# Reading a winged-helix surface with a nanobody

The target was the ArnR1-like winged helix-turn-helix domain-containing protein from Lentisphaera, and the sequence below may be just one domain of it. Winged helix-turn-helix folds are best known from DNA-binding proteins. The binder was a nanobody, a single antibody domain that reaches its target mainly through three loops, CDR1, CDR2 and CDR3.

No laboratory measurements were used: the structures and the binding outcomes alike were computed predictions.

Target sequence: MNDELYRQQIEGLDYQHFLVLYWTMVAEDKREGYNITNVFDDLKLSGVTRTKQSAVSYVETLKYLQFIELREQRNRKSLYLTEHGAKALMRLGEKFDILKSNYLETVK

Starting nanobody: EVQLVESGGGLVQAGGSLRLSCVASGITASTDFMAWYRQPPGNERDWVATILGGVTKYADSVKGRFTVSRDNAKNTLYLQMNSLEPEDTATYYCWDILLKIWGQGTLVTVSS

Predicted structure:
């Protein structure tokens, strides 16, 4: 993988994408399903967006970059982190200085 | 365990100001990703403001009157409320976006 291209992909992402990756990781750790409706509800409750279209857009961006994948479970598609997505989450945590906080440890 | 405790509510005359505080306590507390909500008497909770690291967003009804700030050394989120109106009467809650936890709320009453 071209390190410069990958770095540019991460720099193009923002807090919305970090939140989606983070919540996907938390759901996987709890062995719970996490779907697009959950993403929209969480983003709306957080004041990040009021439209489902924006939530879909953030998910599609992450899927296109292969940071998440959708797996069907009981006729619903749930989000899962890829190996690249897990690395992206860590790098975004560094970008936003979140890895120095204990939030990531608390959720685990 | 993280807990959120709001304070600073009270009775204030219309046109007045109040500053609310939300203290995040616990081993891993942080105020990097937080929101303020309010619940008017007999109504649902309404979004007021959000802070995402260095970026702040406000509901249209409070833009220009309310300001979010934080003191990371004290793990405290603030809501400065100016030019208060009777319609701002509500219980105000803070919300931790990452942990998805609510504080207990603090009551603000704005009289005519």
């Amino acid at each position: 993988m071209n390190d410069e291209l990958y770095r540019q992909q991460i720099e193009g992402l923002d807090y919305q994408h970090f939140l989606v990756l983070y919540w996907t990781m938390v759901a996987e750790d709890k062995r719970e399903g996490y779907n697009i409706t959950n993403v929209f509800d969480d983003l709306k409750l957080s004041g990040v967006t009021r439209t489902k279209q924006s939530a879909v857009s953030y998910v599609e961006t992450l899927k296109y970059l292969q940071f998440i994948e959708l797996r069907e479970q009981r006729n619903r598609k749930s989000l899962y982190l890829t190996e690249h997505g897990a690395k992206a989450l860590m790098r975004l945590g560094e970008k936003f200085d979140i890895l120095k906080s204990n939030y990531l440890e608390t959720v685990k | 365990e993280v807990q959120l405790v709001e304070s600073g509510g009270g009775l204030v005359q219309a046109g007045g100001s109040l500053r609310l505080s939300c203290v995040a306590s616990g081993i891993t507390a942080s105020t990097d990703f937080m929101a303020w909500y309010r619940q008017p008497p007999g109504n649902e909770r309404d979004w007021v403001a959000t802070i995402l690291g260095g970026v702040t967003k406000y509901a249209d009804s409070v833009k220009g009157r309310f300001t979010v700030s934080r003191d990371n050394a004290k793990n405290t989120l603030y809501l400065q409320m100016n030019s208060l109106e009777p319609e701002d009467t509500a219980t105000y809650y803070c919300w931790d976006i990452l942990l998805k936890i609510w504080g207990q709320g603090t009551l603000v009453t704005v009289s005519s």

Residues are numbered sequentially along each chain as shown.

## The site

The starting nanobody sat over a largely greasy, aromatic patch. Its Phe33 and Ile97 packed among target residues Tyr15, Phe18, Leu19, Trp23 and Ile98. To one side, binder residues Ser30, Asp96, Leu98 and Leu99 met the target's Tyr103. To the other, binder Tyr37, Trp47, Thr50 and Trp95 lined the stretch from Leu45 to Val48, while binder Lys100 formed a salt bridge with target Asp42.

Each mutant below was built on the current lead, the best design up to that point.

## Around Ile98 and Tyr103

The first mutant carried tyrosine in place of Asp32, in CDR1. The aspartate had made no steady contact with the target. With this change, the binder's grip on the target was predicted to tighten, and the mutant became the current lead. Tyr32 packed on target Ile98, so an aromatic ring probably suited this greasy neighbor better than a charged group did.

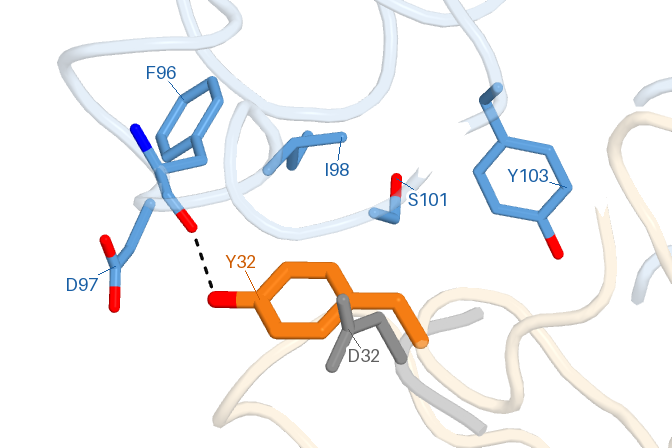
Close-up of tyrosine in place of Asp32, with the old side chain gray, the new one orange, and target residues Phe96, Asp97, Ile98, Ser101 and Tyr103 blue. Here and below, any dashes link polar atoms that lie close in one sampled model; the discussion ignores those that don't recur across predictions.

Next came proline in place of Asp96, in CDR3. The aspartate hydrogen-bonded to target Tyr103 and packed against it. In terms of binding the target, the change presumably made the binder far inferior to the current lead, which stayed as it was. The model settled on no reliable placement for this mutant. Proline's side chain cannot hydrogen-bond, so losing that link to Tyr103 may have contributed.

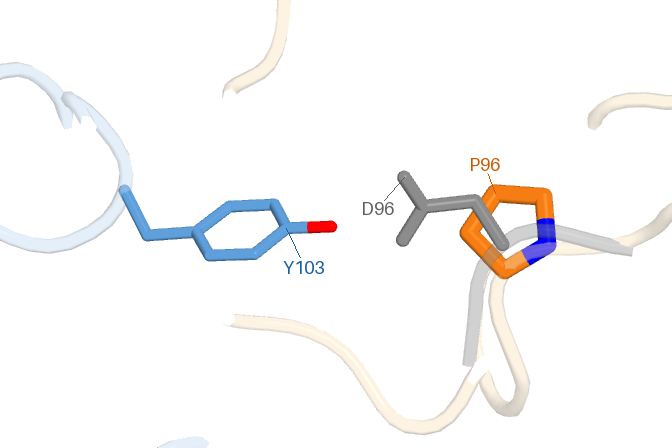
Close-up of proline in place of Asp96, laid onto the earlier design's pose, with target residue Tyr103.

Back in CDR1, asparagine was placed at Ser30, whose backbone hydrogen-bonded to target Tyr103 while the residue packed on the same tyrosine. Set against the current lead, the mutant's predicted affinity came out about even, and the change was not carried forward. Asn30 packed on target Ser101 and Tyr103, and binder Tyr32 also reached Ser101, but the backbone hydrogen bond was gone. These gains and losses may have roughly cancelled.

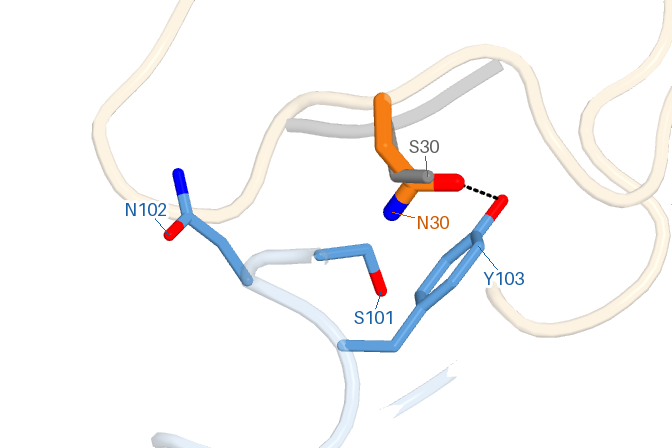
Close-up of asparagine in place of Ser30, with target residues Ser101, Asn102 and Tyr103.

## From Tyr15 to Asp42

In CDR2, methionine took the place of Leu52, which packed on target Tyr15 and Val48 and hydrogen-bonded to Tyr15 through its backbone. The predicted effect on target engagement was an improvement, and this mutant became the current lead. Met52 still packed on both residues, but its backbone hydrogen bond disappeared, as did those of Gly54 to Tyr15 and the packing of Tyr32 on Ile98. The contacts therefore do not explain the gain.

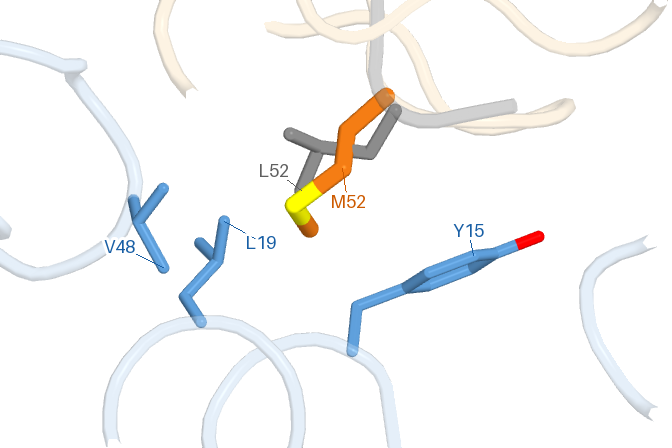
Close-up of methionine in place of Leu52, with target residues Tyr15, Leu19 and Val48.

The following change was histidine in place of Lys100, near the end of CDR3. The lysine packed on target Trp23 and Asp42 and formed a salt bridge with the latter. The mutant's affinity for the target was predicted to decrease, so the lead was retained. His100 hydrogen-bonded to Trp23 and still packed on both residues, and binder Phe33 gained packing on Ile98. Even so, the salt bridge was lost, a likely cost because histidine is mostly uncharged at neutral pH.

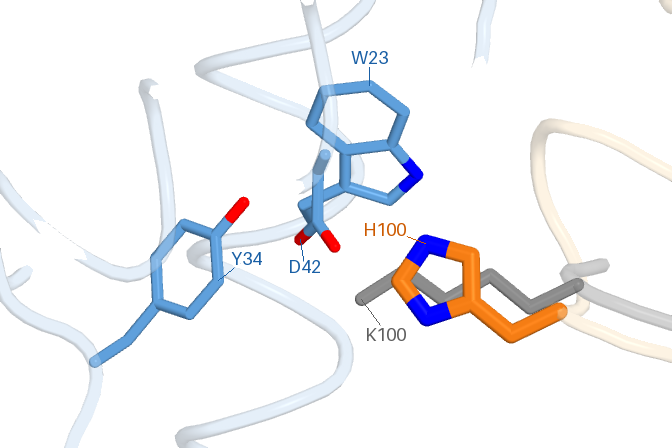
Close-up of histidine in place of Lys100, with target residues Trp23, Tyr34 and Asp42.

Asparagine was then tried in place of Gly26, at the start of CDR1, where the glycine's backbone hydrogen-bonded to target Asn102. The binder's predicted grip was kept about as it was, and the lead did not change. Asn26 made the same backbone hydrogen bond. Since the contact did not depend on a side chain, adding one probably mattered little.

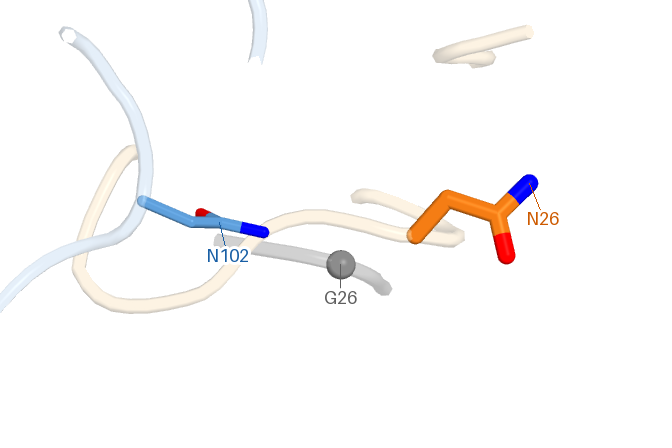
Close-up of asparagine in place of Gly26, with target residue Asn102.

Position 96 was revisited with isoleucine in place of the aspartate, which still hydrogen-bonded to target Tyr103 and packed on it. In terms of binding, this presumably made the nanobody far inferior to the current lead, which was kept. Once more, the model gave no trustworthy pose. Isoleucine, like proline, has no side-chain group that could replace the hydrogen bond, a plausible part of the loss.

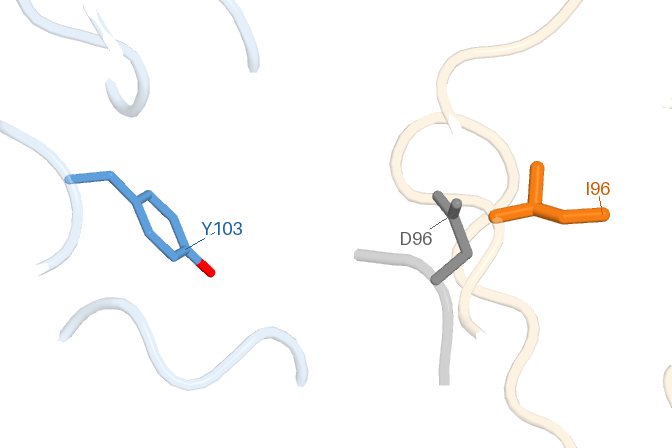
Close-up of isoleucine in place of Asp96, with target residue Tyr103.

In CDR2, threonine replaced Gly53, which only grazed target Tyr15. Compared with the current lead, the mutant's predicted affinity came out behind, and the glycine stayed. Thr53 packed on target Phe96, a contact the glycine had lacked. The listed contacts do not show why the result was worse.

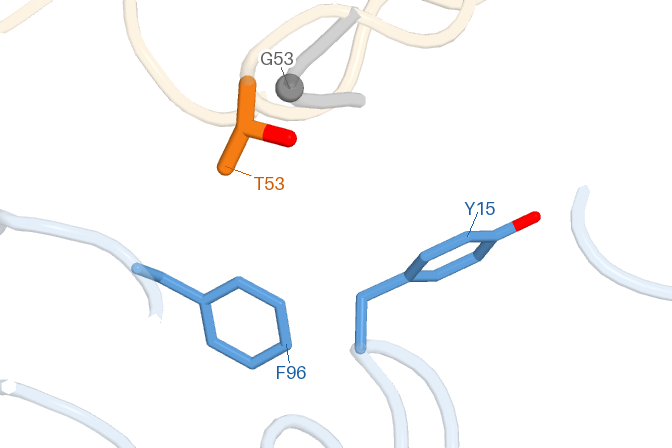
Close-up of threonine in place of Gly53, with target residues Tyr15 and Phe96.

## Val48 and its neighbors

Tyrosine was next placed at Lys57, at the far end of CDR2, where the lysine side chain hydrogen-bonded to the backbone of target Val48. The effect on target engagement was predicted to be an improvement, and the mutant became the current lead. Tyr57 packed on Val48 instead, and binder Tyr32 and Phe33 both packed on Ile98. Met52 lost its packing on Val48, and Ile97 lost a backbone hydrogen bond to Trp23. A broad aromatic side chain probably suited the nonpolar valine.

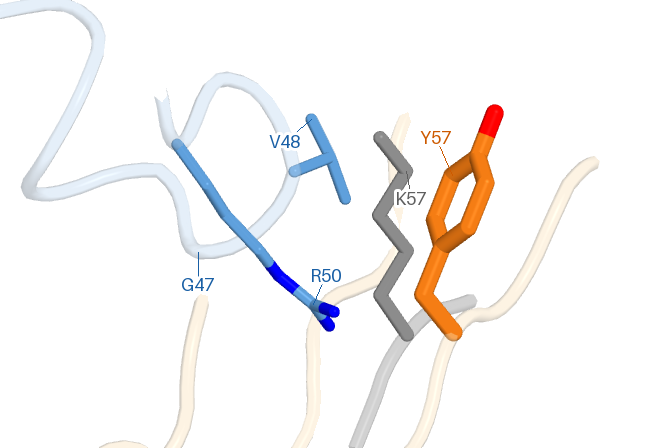
Close-up of tyrosine in place of Lys57, with target residues Gly47, Val48 and Arg50.

At position 52, valine was tried in place of the methionine, which packed on target Tyr15. The mutant's affinity was predicted to fall by a large margin, and the methionine was kept. Val52 still packed on Tyr15, and Ile97 regained its backbone hydrogen bond to Trp23, so the contact list does not account for the drop. Valine's shorter side chain may have filled the space less well.

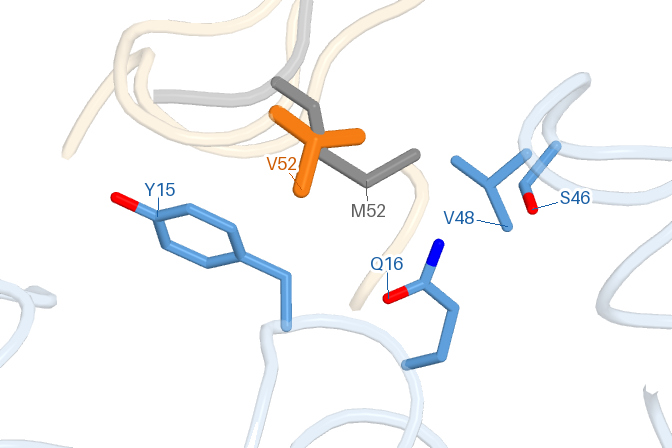
Close-up of valine in place of Met52, with target residues Tyr15, Gln16, Ser46 and Val48.

Methionine was then placed at Leu98, in CDR3. The leucine packed on target Leu19 and Tyr22, and its backbone hydrogen-bonded to Trp23. The predicted grip on the target was essentially unchanged, and the leucine remained in the lead. Met98 kept those contacts and added Phe18, while binder Ile97 stopped packing on Leu19. Swapping one nonpolar side chain for another probably preserved the character of the contact.

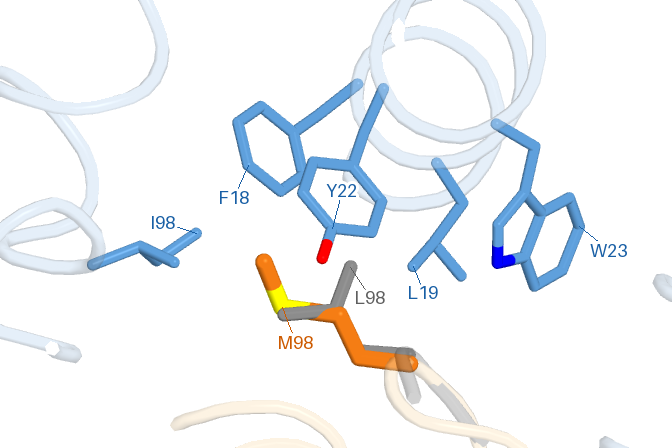
Close-up of methionine in place of Leu98, with target residues Phe18, Leu19, Tyr22, Trp23 and Ile98.

Aspartate in place of Thr50 came next. This CDR2 threonine hydrogen-bonded through its side chain to the backbone of target Ser46 and packed on Val48. The change presumably made the binder far inferior to the current lead, which was retained. Asp50 merely brushed Ser46 and Gly47. Tyr57 shifted its packing from Val48 to Tyr15, and Leu98 lost Leu19, although Ile97 regained its backbone hydrogen bond to Trp23 and Trp102 packed on Leu45. A charged side chain was probably a poor match for the nonpolar Val48.

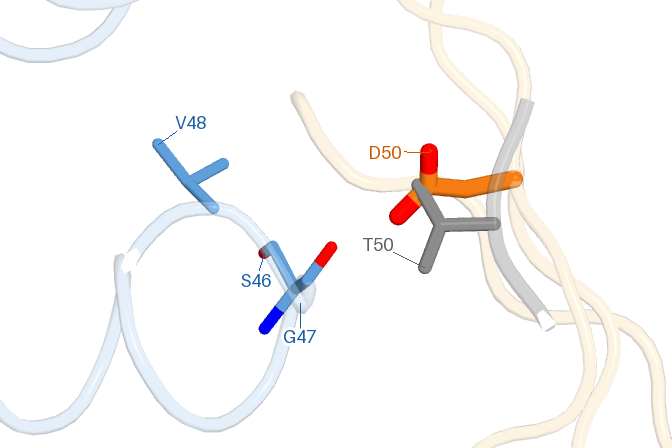
Close-up of aspartate in place of Thr50, with target residues Ser46, Gly47 and Val48.

## The edge toward Thr106

Aspartate was also tried in place of Gly54, a CDR2 residue that just skimmed target Tyr15. Against the current lead, this mutant's predicted affinity came out ahead, and it became the new lead. Asp54 touched Tyr15 no more firmly than the glycine had. The only listed gain was elsewhere, with binder Thr28 packing on target Thr106, so the cause remains unclear.

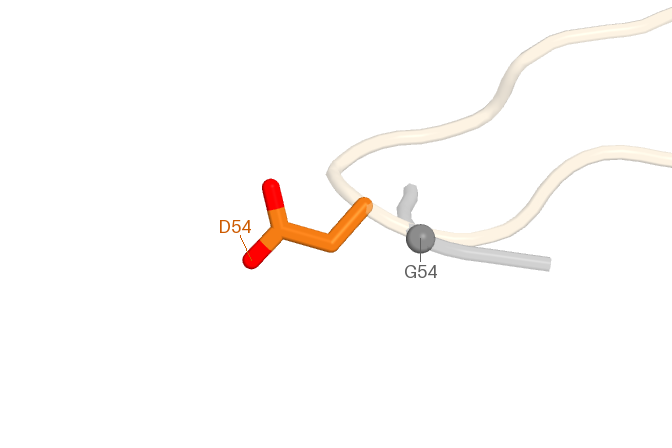
Close-up of aspartate in place of Gly54, with no target residue close enough to be drawn.

Glutamate then replaced Thr28 itself, the CDR1 residue packing on target Thr106. The predicted effect on target engagement was comparable to the current lead, and the threonine was kept. Glu28 packed on both Tyr103 and Thr106 and hydrogen-bonded to Thr106. Why these extra contacts brought no predicted gain is not evident from the model.

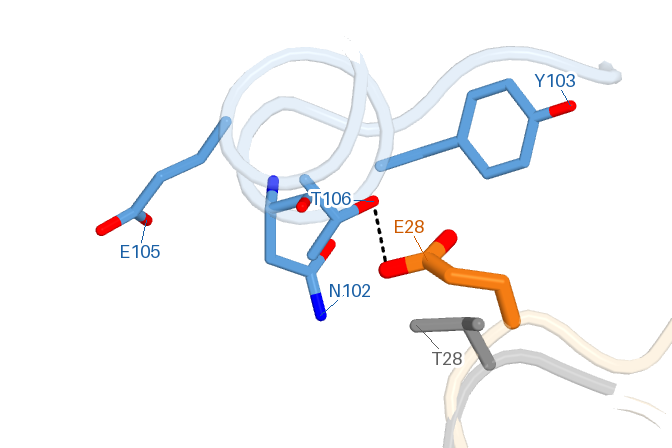
Close-up of glutamate in place of Thr28, with target residues Asn102, Tyr103, Glu105 and Thr106.

Position 96 returned with tryptophan in place of the aspartate, which in this lead only lightly touched target Tyr103. The mutant's affinity was predicted to decrease, and the aspartate stayed. Trp96 made no steady contact. Thr28 lost Thr106 and Leu99 lost Tyr103, while Tyr32 packed on Asp97 and Trp95 hydrogen-bonded to the backbone of Leu45. The large, nonpolar ring probably fitted this spot less well than the small acid.

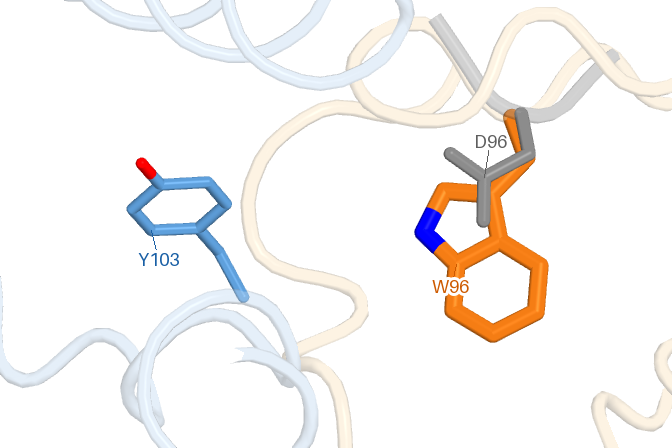
Close-up of tryptophan in place of Asp96, with target residue Tyr103.

Valine in place of Thr31, in CDR1, was also tested; the threonine barely met target Tyr103. The binder's predicted grip stayed about the same, and the lead was unchanged. Val31 touched Tyr103 just as lightly, though Thr28 lost its packing on Thr106. With so little contact at position 31, its side chain probably had little influence.

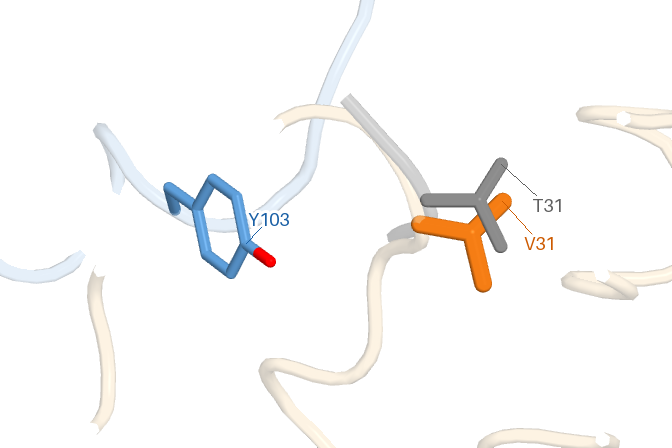
Close-up of valine in place of Thr31, with target residue Tyr103.

## The finished interface

The overall best design carried Tyr32, Met52, Asp54 and Tyr57, and was predicted to bind far better than the starting nanobody. In its confident modelled interface, the Tyr32 side chain also hydrogen-bonded to the backbone of target Phe96.

Final nanobody: EVQLVESGGGLVQAGGSLRLSCVASGITASTYFMAWYRQPPGNERDWVATIMGDVTYYADSVKGRFTVSRDNAKNTLYLQMNSLEPEDTATYYCWDILLKIWGQGTLVTVSS

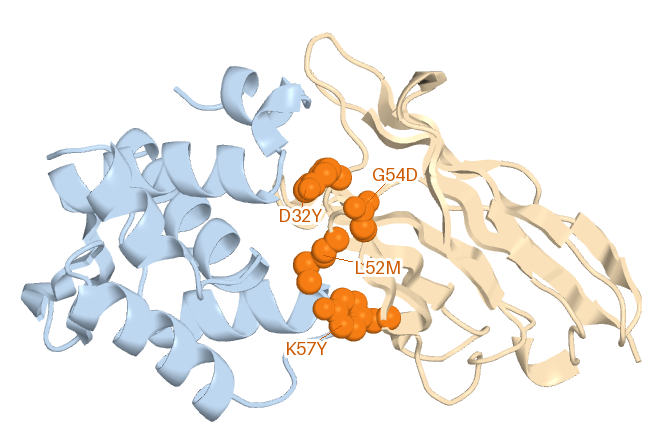
The whole final complex, with the target pale blue, the binder pale orange, and the side chains that differ from the start shown as orange spheres.

## What this target wants from a binder

The predictions favored a nonpolar, aromatic center with a few well-placed polar contacts. Phe33, Ile97 and Leu98 covered the patch formed by target Tyr15, Phe18, Leu19, Tyr22, Trp23 and Ile98. Methionine was tolerated at position 98; Phe33 and Ile97 were never varied, so their importance is inferred from contacts alone.

Aromatic side chains were favored at position 32, beside Ile98, and at position 57, against Val48. At position 52, methionine was preferred to leucine and strongly preferred to valine, though the contacts did not explain why.

Among the polar positions, Thr50 was best left in place to hold the backbone of Ser46, and aspartate there was strongly disfavored. Lys100 was worth keeping for its charge pairing with Asp42. Asp96 outperformed proline, isoleucine and tryptophan, even though its contact with Tyr103 was weak in the later lead.

In CDR2, the predictions favored glycine over threonine at position 53 and aspartate over glycine at position 54, both for reasons that remain unclear. Positions 26, 28, 30 and 31 tolerated the single changes tried, making them less promising places to seek large predicted gains.